Biochemist: The target is a flavin reductase from Micromonosporaceae, with this sequence: MTSDGTFSAGTARLASPEHLPMRPLWLCRVCGQPWPCGRARLVLVTEYRDDPMSLFLYLAGLLHEAIDDLYQLNPSSTGAVRELFDRFLGWPARRHGVTGPTTQG

The starting binder is a nanobody: DVQLVESGGGLVQAGGSLRLSCAASGFTISDSLMYWGRQAPGKGREWVSFILGRSGIKAYASSVKGRFTISRDNAKNTLYLQMNNLKPEDTALYYCAKLSPDFSFGPTESWGQGTQVTVSS

Here is the predicted structure of the unmutated complex.
């Protein structure tokens, strides 16, 4: 076994698999904070350092699932979608040194 | 099998407009995250716009905000990108993509071969 066992291009290997989301509420299974929590964000930025587009797409895919989960829990919850959008996609733009939004939703 | 076929690219003068189409087969676009990406020669990939499955929420890169509009026709299983007020820096190979999440190996995407957009000064 190699030391980390990773082969795939674009694969996010969280240093600790424990900081994963619990669905359908999308809370971190370790620290209980809204996912992605601070530890998860650090791991993601580190793992995707050379491929920020793949990080953005990964988070967009997870946001897609989180919105579907939200609607199944509460079909009238339109205000929470904006919070999820900002939580999943708002922080990666800051990592690139861009302080303004790069998306609109 | 998933297939995505882009069309509608071409040569256009700055300030002009184009409408790109992406015909999808093998899956239902209204159930998926769909996005337009682009790649200019010698540069990395850049996302342009996406539309989220059932919610239909749309997002745009800041470089195209206010000029490009993503849309879809679910009956035709086709994704569109209306591009207005085109600039030379919009010159790129444009492709549509379907994103499938995979927590173990990162996102899996399927993309077409793309359609070239060239904007002259």
């Amino acid at each position: 076994m190699t030391s980390d066992g990773t082969f795939s291009a674009g694969t996010a290997r969280l240093a600790s698999p424990e900081h994963l989301p619990m669905r359908p509420l999308w809370l971190c299974r370790v620290c209980g904070q809204p996912w992605p929590c601070g530890r998860a964000r650090l791991v993601l930025v580190t793992e995707y350092r050379d491929d920020p587009m793949s990080l953005f797409l990964y988070l967009a895919g997870l946001l897609h699932e989180a919105i579907d989960d939200l609607y199944q829990l509460n079909p009238s919850s339109t205000g929470a979608v904006r919070e999820l959008f900002d939580r999943f996609l708002g922080w990666p733009a800051r990592r690139h040194g861009v302080t303004g939004p790069t998306t609109q939703g | 099998d998933v297939q995505l076929v882009e069309s509608g690219g071409g040569l256009v003068q700055a300030g002009g407009s184009l409408r790109l189409s992406c015909a999808a087969s093998g899956f239902t676009i209204s159930d998926s995250l769909m996005y337009w990406g682009r790649q200019a020669p010698g540069k990395g990939r850049e996302w342009v716009s996406f539309i989220l499955g059932r919610s239909g929420i749309k997002a745009y890169a800041s470089s195209v905000k206010g000029r490009f509009t993503i849309s879809r026709d679910n009956a035709k299983n086709t994704l569109y990108l209306q591009m207005n007020n085109l600039k030379p820096e919009d010159t790129a190979l444009y492709y549509c993509a379907k994103l499938s999440p995979d927590f173990s190996f990162g996102p899996t995407e399927s993309w077409g071969q793309g359609t070239q957009v060239t904007v002259s000064s």

What is the site like?

Structural biologist: It centres on a helical stretch of the target, roughly Met53 to Gln72, with nearby loops contributing. Every structure and outcome here is computed rather than measured, so treat each as a plausible guess.

Biochemist: Is proline 107 to glutamate, in the binder's CDR3 loop, bad news for binding?

Structural biologist: The starting design has no reliable placement on the target, so its contacts are unknown. Yes, the prediction is bad news. The mutant is also unsettled, leaving no visible cause.

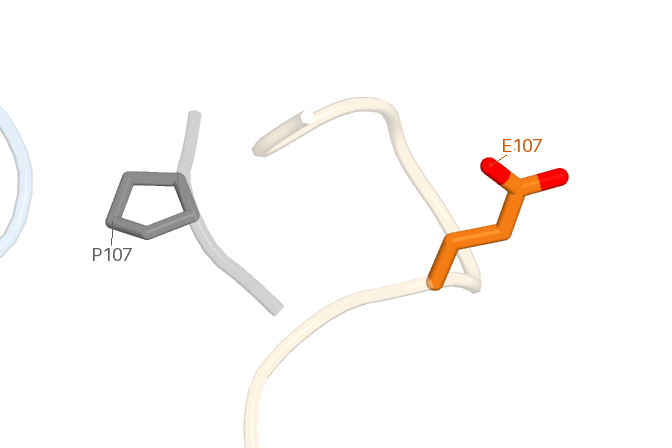
Proline 107 to glutamate, with the old binder overlaid on the new pose, the old side chain gray and the new orange; target residues, otherwise blue, are too distant to appear. Each close-up shows one of several predicted models, with close polar atoms joined by dashes; the discussion ignores those that don't recur across predictions.

Biochemist: Do serine 32 to valine in CDR1 and phenylalanine 105 to proline in CDR3 together make a poorer binder?

Structural biologist: Yes, a poorer one in the prediction. Its position remains uncertain, and neither replacement can be singled out.

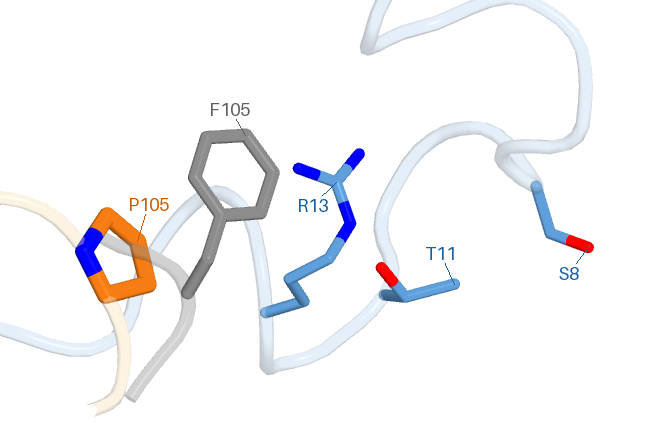
Phenylalanine 105 to proline, with target Ser8, Thr11 and Arg13.

Biochemist: Assess leucine 33 to glycine in CDR1 with leucine 52 to isoleucine in CDR2: is affinity gained or lost?

Structural biologist: It is expected to be lost. Glycine removes a side chain and may loosen the loop, but there are no trustworthy contacts to check that against.

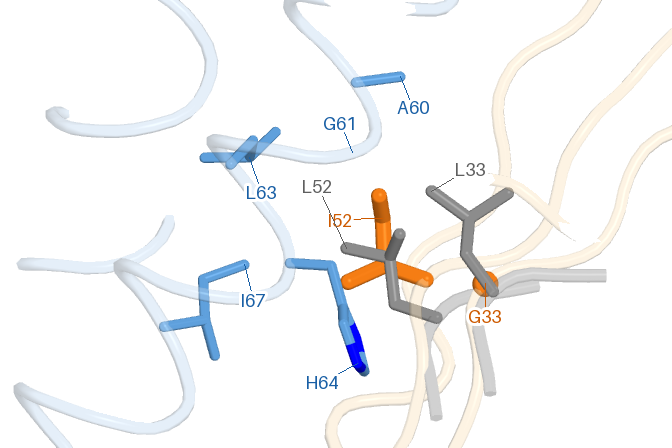
Leucine 33 to glycine and leucine 52 to isoleucine, with target Ala60, Gly61, Leu63, His64 and Ile67.

Biochemist: Give a verdict on leucine 99 to phenylalanine in CDR3: tighter, looser or the same?

Structural biologist: Looser, as modelled. Without a dependable pose, I cannot say why the ring fares worse.

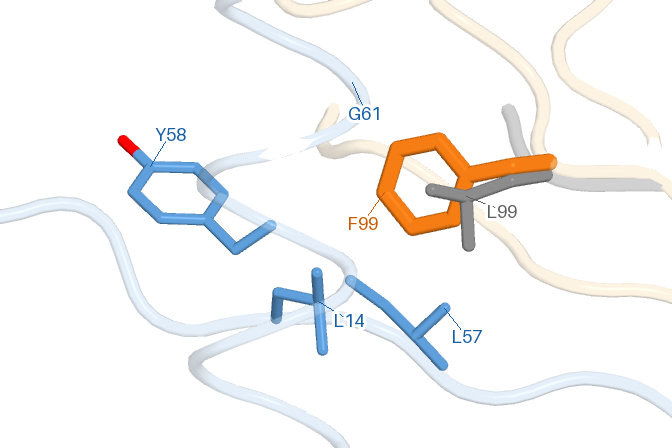
Leucine 99 to phenylalanine, with the old binder overlaid on the new pose, beside target Leu14, Leu57, Tyr58 and Gly61.

Biochemist: Tell me whether leucine 33 to threonine with phenylalanine 105 to tyrosine affects binding.

Structural biologist: It seems to: predicted binding weakens. Both replacements add a hydroxyl, but the binder's placement is too doubtful to show what either does.

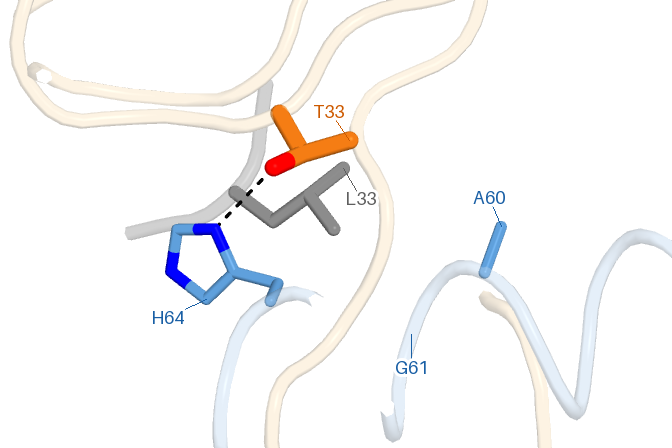
Leucine 33 to threonine in the double mutant, with target Ala60, Gly61 and His64.

Biochemist: Is leucine 33 to threonine bad news on its own?

Structural biologist: Yes, it is predicted to be, again with no settled pose. This position may prefer a larger, more hydrophobic side chain. The starting design remains the running best.

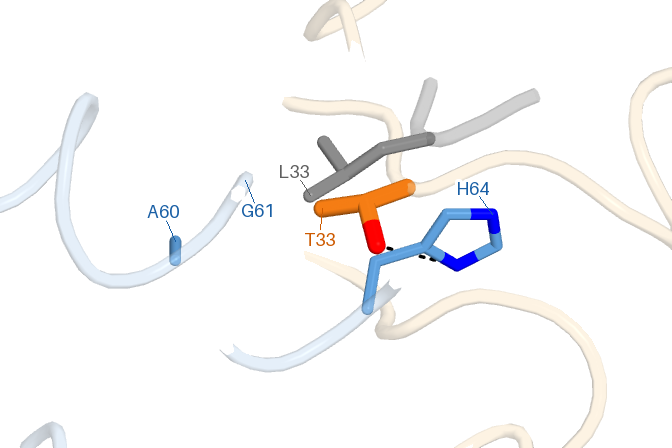
Leucine 33 to threonine alone, with target Ala60, Gly61 and His64.

Biochemist: Does phenylalanine 103 to isoleucine, in CDR3, make a poorer binder than the running best?

Structural biologist: No, it is predicted to be a far better binder, and becomes the running best. The nanobody now takes a definite position, with Ile103 nestled against target Leu20, Pro21, Trp35 and Leu62. A compact, branched side chain probably fits this hydrophobic cluster better than a broad, flat ring.

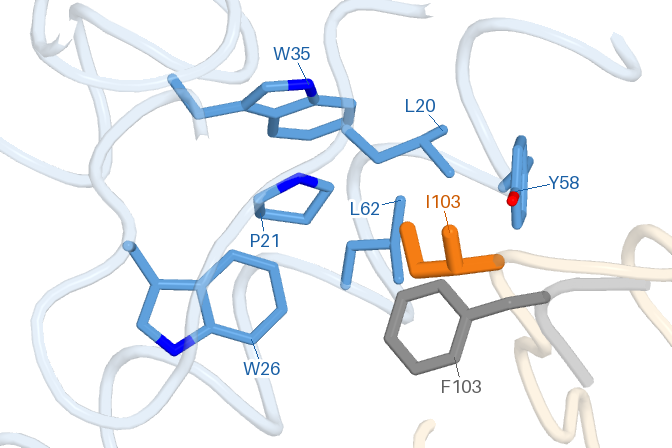
Phenylalanine 103 to isoleucine, with target Leu20, Pro21, Trp26, Trp35, Tyr58 and Leu62.

Biochemist: With Ile103 kept, binder Ile57 in CDR2 touches target Phe85 and Pro101. Does isoleucine 57 to leucine gain or lose affinity?

Structural biologist: Likely neither; computed affinity holds. Leucine keeps target Phe85 but leaves target Pro101, suggesting some freedom of shape here. The running best retains isoleucine.

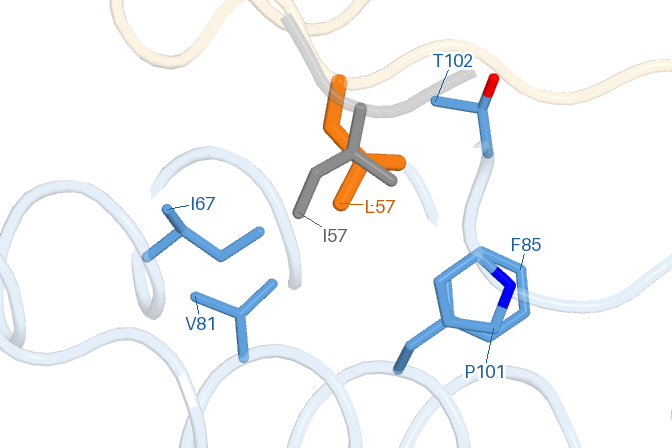
Isoleucine 57 to leucine, with target Ile67, Val81, Phe85 and Pro101.

Biochemist: Binder Pro107 now rests against target Tyr58. What is the verdict on proline 107 to arginine?

Structural biologist: Far looser, by prediction. Arginine still touches Tyr58 and hydrogen bonds to target Ser54, while the backbones of binder Ile103 and Phe105 gain bonds to target Tyr58 and Tyr48, respectively. But the pose shifts. Binder Arg45 loses its bond to Ser54, and binder Ile57 and Ser62 leave target Pro101 and Gly97. Proline may hold the loop in a shape that matters more than the new bonds.

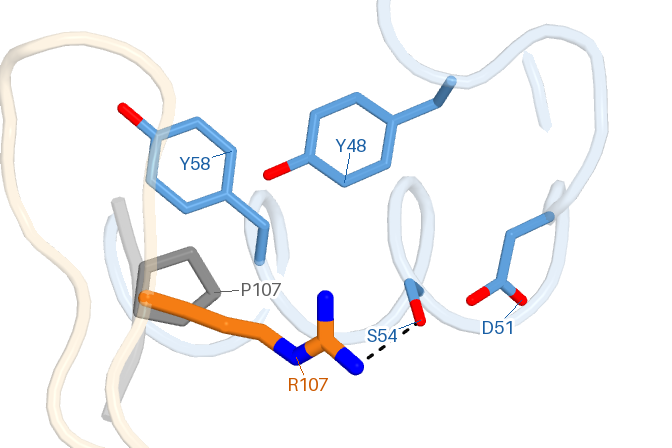
Proline 107 to arginine, with target Tyr48, Asp51, Ser54 and Tyr58.

Biochemist: Binder Leu33 touches target Ala60 and Gly61, while binder Phe105 has no lasting contact. Does leucine 33 to phenylalanine with phenylalanine 105 to lysine affect binding?

Structural biologist: It seems to: modelled binding improves, and both replacements enter the running best. Phe33 keeps those contacts and also reaches target Leu57 and His64, whereas Lys105 finds no steady partner. Alanine and glycine leave a shallow patch on the helix that a ring could cover well, although neither replacement is tested alone.

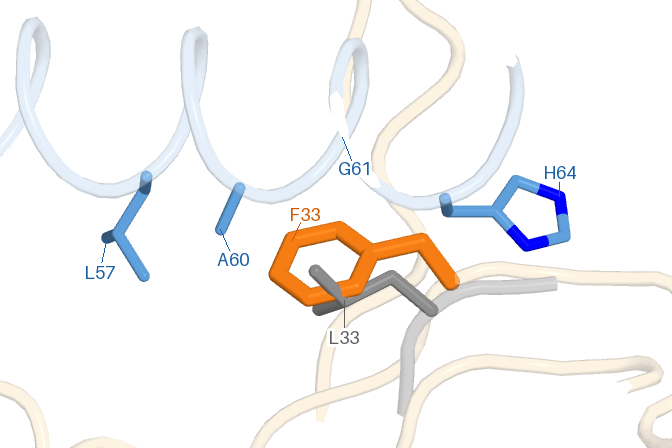
Leucine 33 to phenylalanine, with target Leu57, Ala60, Gly61 and His64.

Biochemist: Binder Phe50, in CDR2, lies against target Phe56 and Ala60. Is phenylalanine 50 to tryptophan bad news?

Structural biologist: Yes, for predicted binding. Tryptophan keeps Ala60 and reaches target Phe85 and Leu89, but gives up Phe56. The larger ring may be unable to sit where phenylalanine does.

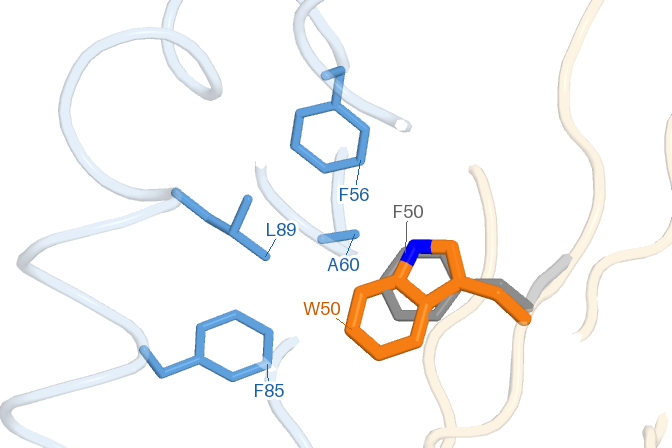
Phenylalanine 50 to tryptophan, with target Phe56, Ala60, Phe85 and Leu89.

Biochemist: Binder Phe33 covers that shallow patch, and Lys58 in CDR2 has no persistent contact. Does phenylalanine 33 to histidine with lysine 58 to serine make a poorer binder?

Structural biologist: Yes, a far poorer one is predicted, and its placement becomes unreliable. A smaller, more polar ring may cover the patch badly, though losing the lysine could also contribute.

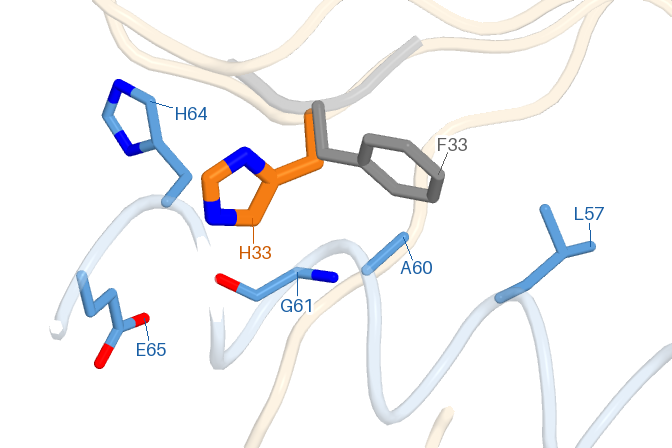
Phenylalanine 33 to histidine, with target Leu57, Ala60, Gly61, His64 and Glu65.

Biochemist: Binder Ile57 touches target Pro101, and the backbone of Asp102 in CDR3 hydrogen bonds to target Tyr58. Assess isoleucine 57 to leucine with aspartate 102 to proline.

Structural biologist: Expect a large loss of affinity. The leucine meets target Phe85 instead, and the new proline only grazes target Glu65, with the backbone bond gone. Binder Phe50 gains target Leu89, but binder Trp47 leaves target Leu57, and binder Leu99 and Pro101 leave Tyr58. Since the leucine alone is neutral in an earlier design, proline is the likelier cause, perhaps by distorting CDR3.

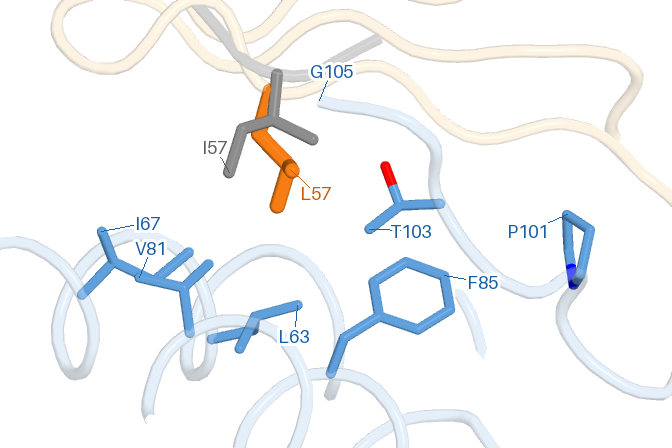
Isoleucine 57 to leucine in the double mutant, with target Leu63, Ile67, Val81, Phe85 and Pro101.

Biochemist: Binder Tyr35, in CDR1, contacts target Leu57. Is tyrosine 35 to histidine tighter, looser or the same?

Structural biologist: About the same, as computed, so tyrosine stays. Histidine keeps that contact, suggesting a smaller ring suffices. Elsewhere, binder Phe50 picks up target Leu89, while binder Arg45 loses its hydrogen bond to target Ser54.

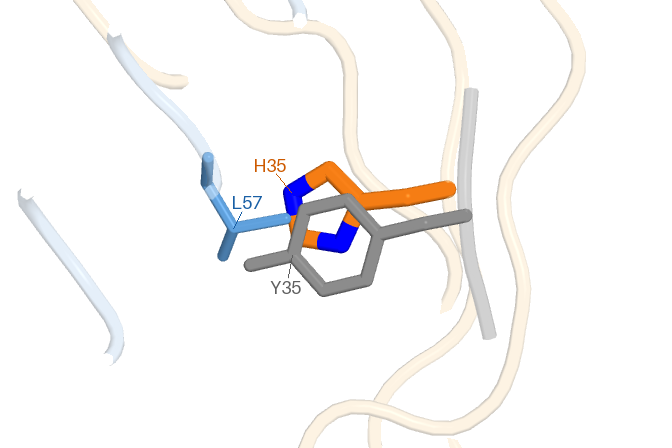
Tyrosine 35 to histidine, with target Leu57.

Biochemist: The binder's own Pro101, in CDR3, sits against target Tyr58, Gly61, Leu62 and Glu65. Tell me whether proline 101 to threonine affects binding.

Structural biologist: It seems to: predicted binding weakens. Threonine keeps the same neighbours and hydrogen bonds to Glu65, yet Tyr58 loses both its contact with binder Leu99 and its bond to the backbone of binder Asp102. Proline's rigidity probably helps position those residues.

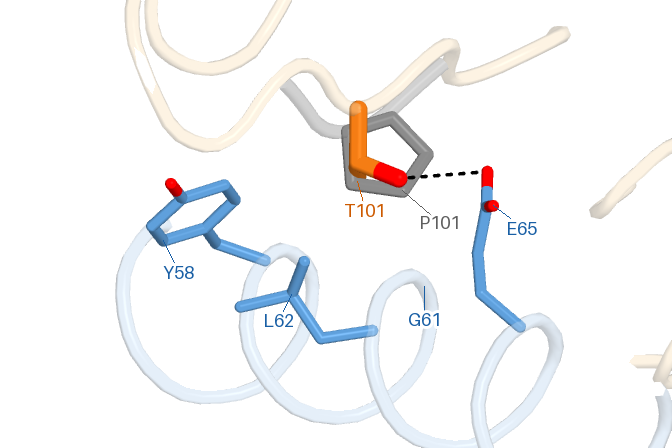
Proline 101 to threonine, with target Tyr58, Gly61, Leu62 and Glu65.

Biochemist: Returning to binder Phe50, against target Phe56 and Ala60, is phenylalanine 50 to methionine bad news?

Structural biologist: No, the prediction is neither good nor bad, and phenylalanine stays. Flexible methionine preserves both contacts, unlike tryptophan, so hydrophobic fit appears to matter more here than aromaticity.

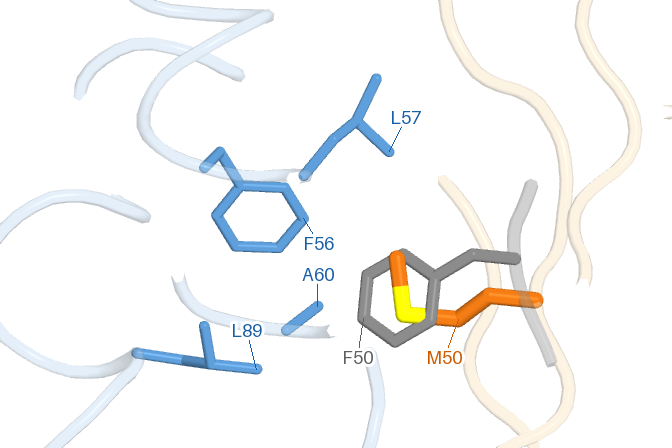
Phenylalanine 50 to methionine, with target Phe56, Leu57, Ala60 and Leu89.

Biochemist: Binder Ala59, in CDR2, just brushes target Thr99, and binder Asp102 has its backbone bond to target Tyr58. Does alanine 59 to glycine with aspartate 102 to glutamate gain or lose affinity?

Structural biologist: It is predicted to lose affinity. Gly59 has no stable contact, while Glu102 keeps the bond. Binder Ile103 gains a contact with target Arg23 and a backbone bond to Tyr58, but binder Phe50, Lys65 and Leu99 part from target Ala60, Thr99 and Tyr58, respectively. Those losses may outweigh the gains, and either replacement could be responsible.

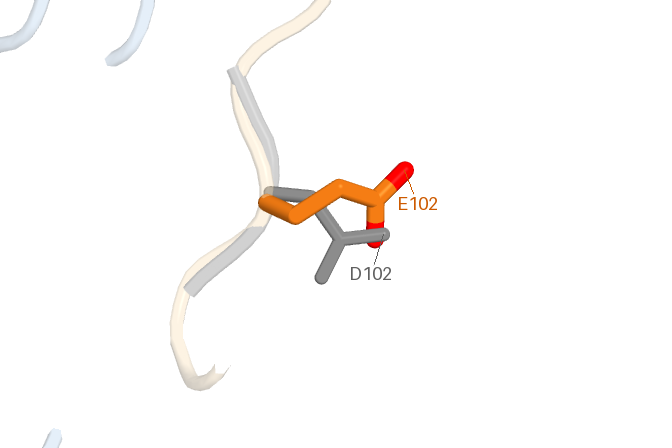
Aspartate 102 to glutamate, with no target residue near enough to be drawn.

Biochemist: Binder Pro101 lies on the target helix, while binder Lys105 has no regular partner. What is the verdict on proline 101 to isoleucine with lysine 105 to histidine?

Structural biologist: Far looser, in the prediction. Ile101 keeps target Tyr58, Gly61 and Leu62 but loses Glu65, and His105 makes no steady contact. As with threonine, binder Leu99 and Asp102 lose their hold on Tyr58, and here binder Ile103 also leaves target Trp35. That resemblance points toward the missing proline, without excluding a role for the histidine.

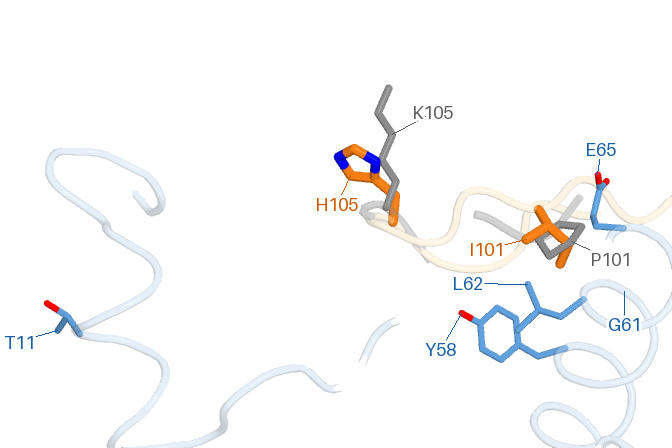
Proline 101 to isoleucine and lysine 105 to histidine, with target Thr11, Tyr58, Gly61, Leu62 and Glu65.

Biochemist: Which design is best overall?

Structural biologist: The one carrying leucine 33 to phenylalanine, phenylalanine 103 to isoleucine and phenylalanine 105 to lysine. It is predicted to bind far better than the start, with moderate confidence in its interface. Its sequence is: DVQLVESGGGLVQAGGSLRLSCAASGFTISDSFMYWGRQAPGKGREWVSFILGRSGIKAYASSVKGRFTISRDNAKNTLYLQMNNLKPEDTALYYCAKLSPDISKGPTESWGQGTQVTVSS

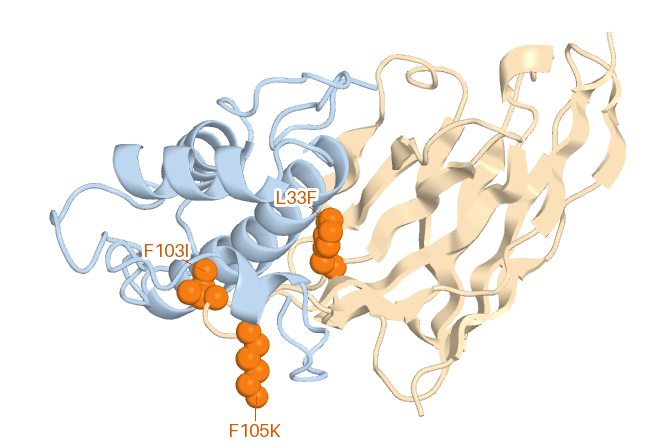
The whole final complex, with the target pale blue, the binder pale orange and the side chains that differ from the start as orange spheres.

Biochemist: So what does this target want from a binder?

Structural biologist: Most clearly, the predictions favor a compact, branched hydrophobic residue at binder position 103, against target Leu20, Pro21, Trp35 and Leu62. They also favor a nonpolar ring at 33 over target Ala60 and Gly61, though that gain comes paired with Lys105. Prolines at binder positions 101 and 107 seem to hold CDR3 around target Tyr58, where binder Leu99 and the Asp102 backbone also engage.

Binder position 50 accepts phenylalanine or methionine, 35 tyrosine or histidine, and 57 isoleucine or leucine. Other modelled contacts go untested: binder Arg54 forms a salt bridge with target Asp68, the backbones of binder Asp31 and Gly53 bond to target His64, and framework Arg45 and Trp47 cover the area around target Met53.

The predictions argue against small or polar residues at binder position 33, tryptophan at 50, replacing either CDR3 proline and, probably, adding one at 102. Avoid buying a new hydrogen bond at the cost of the contacts already made along the helix.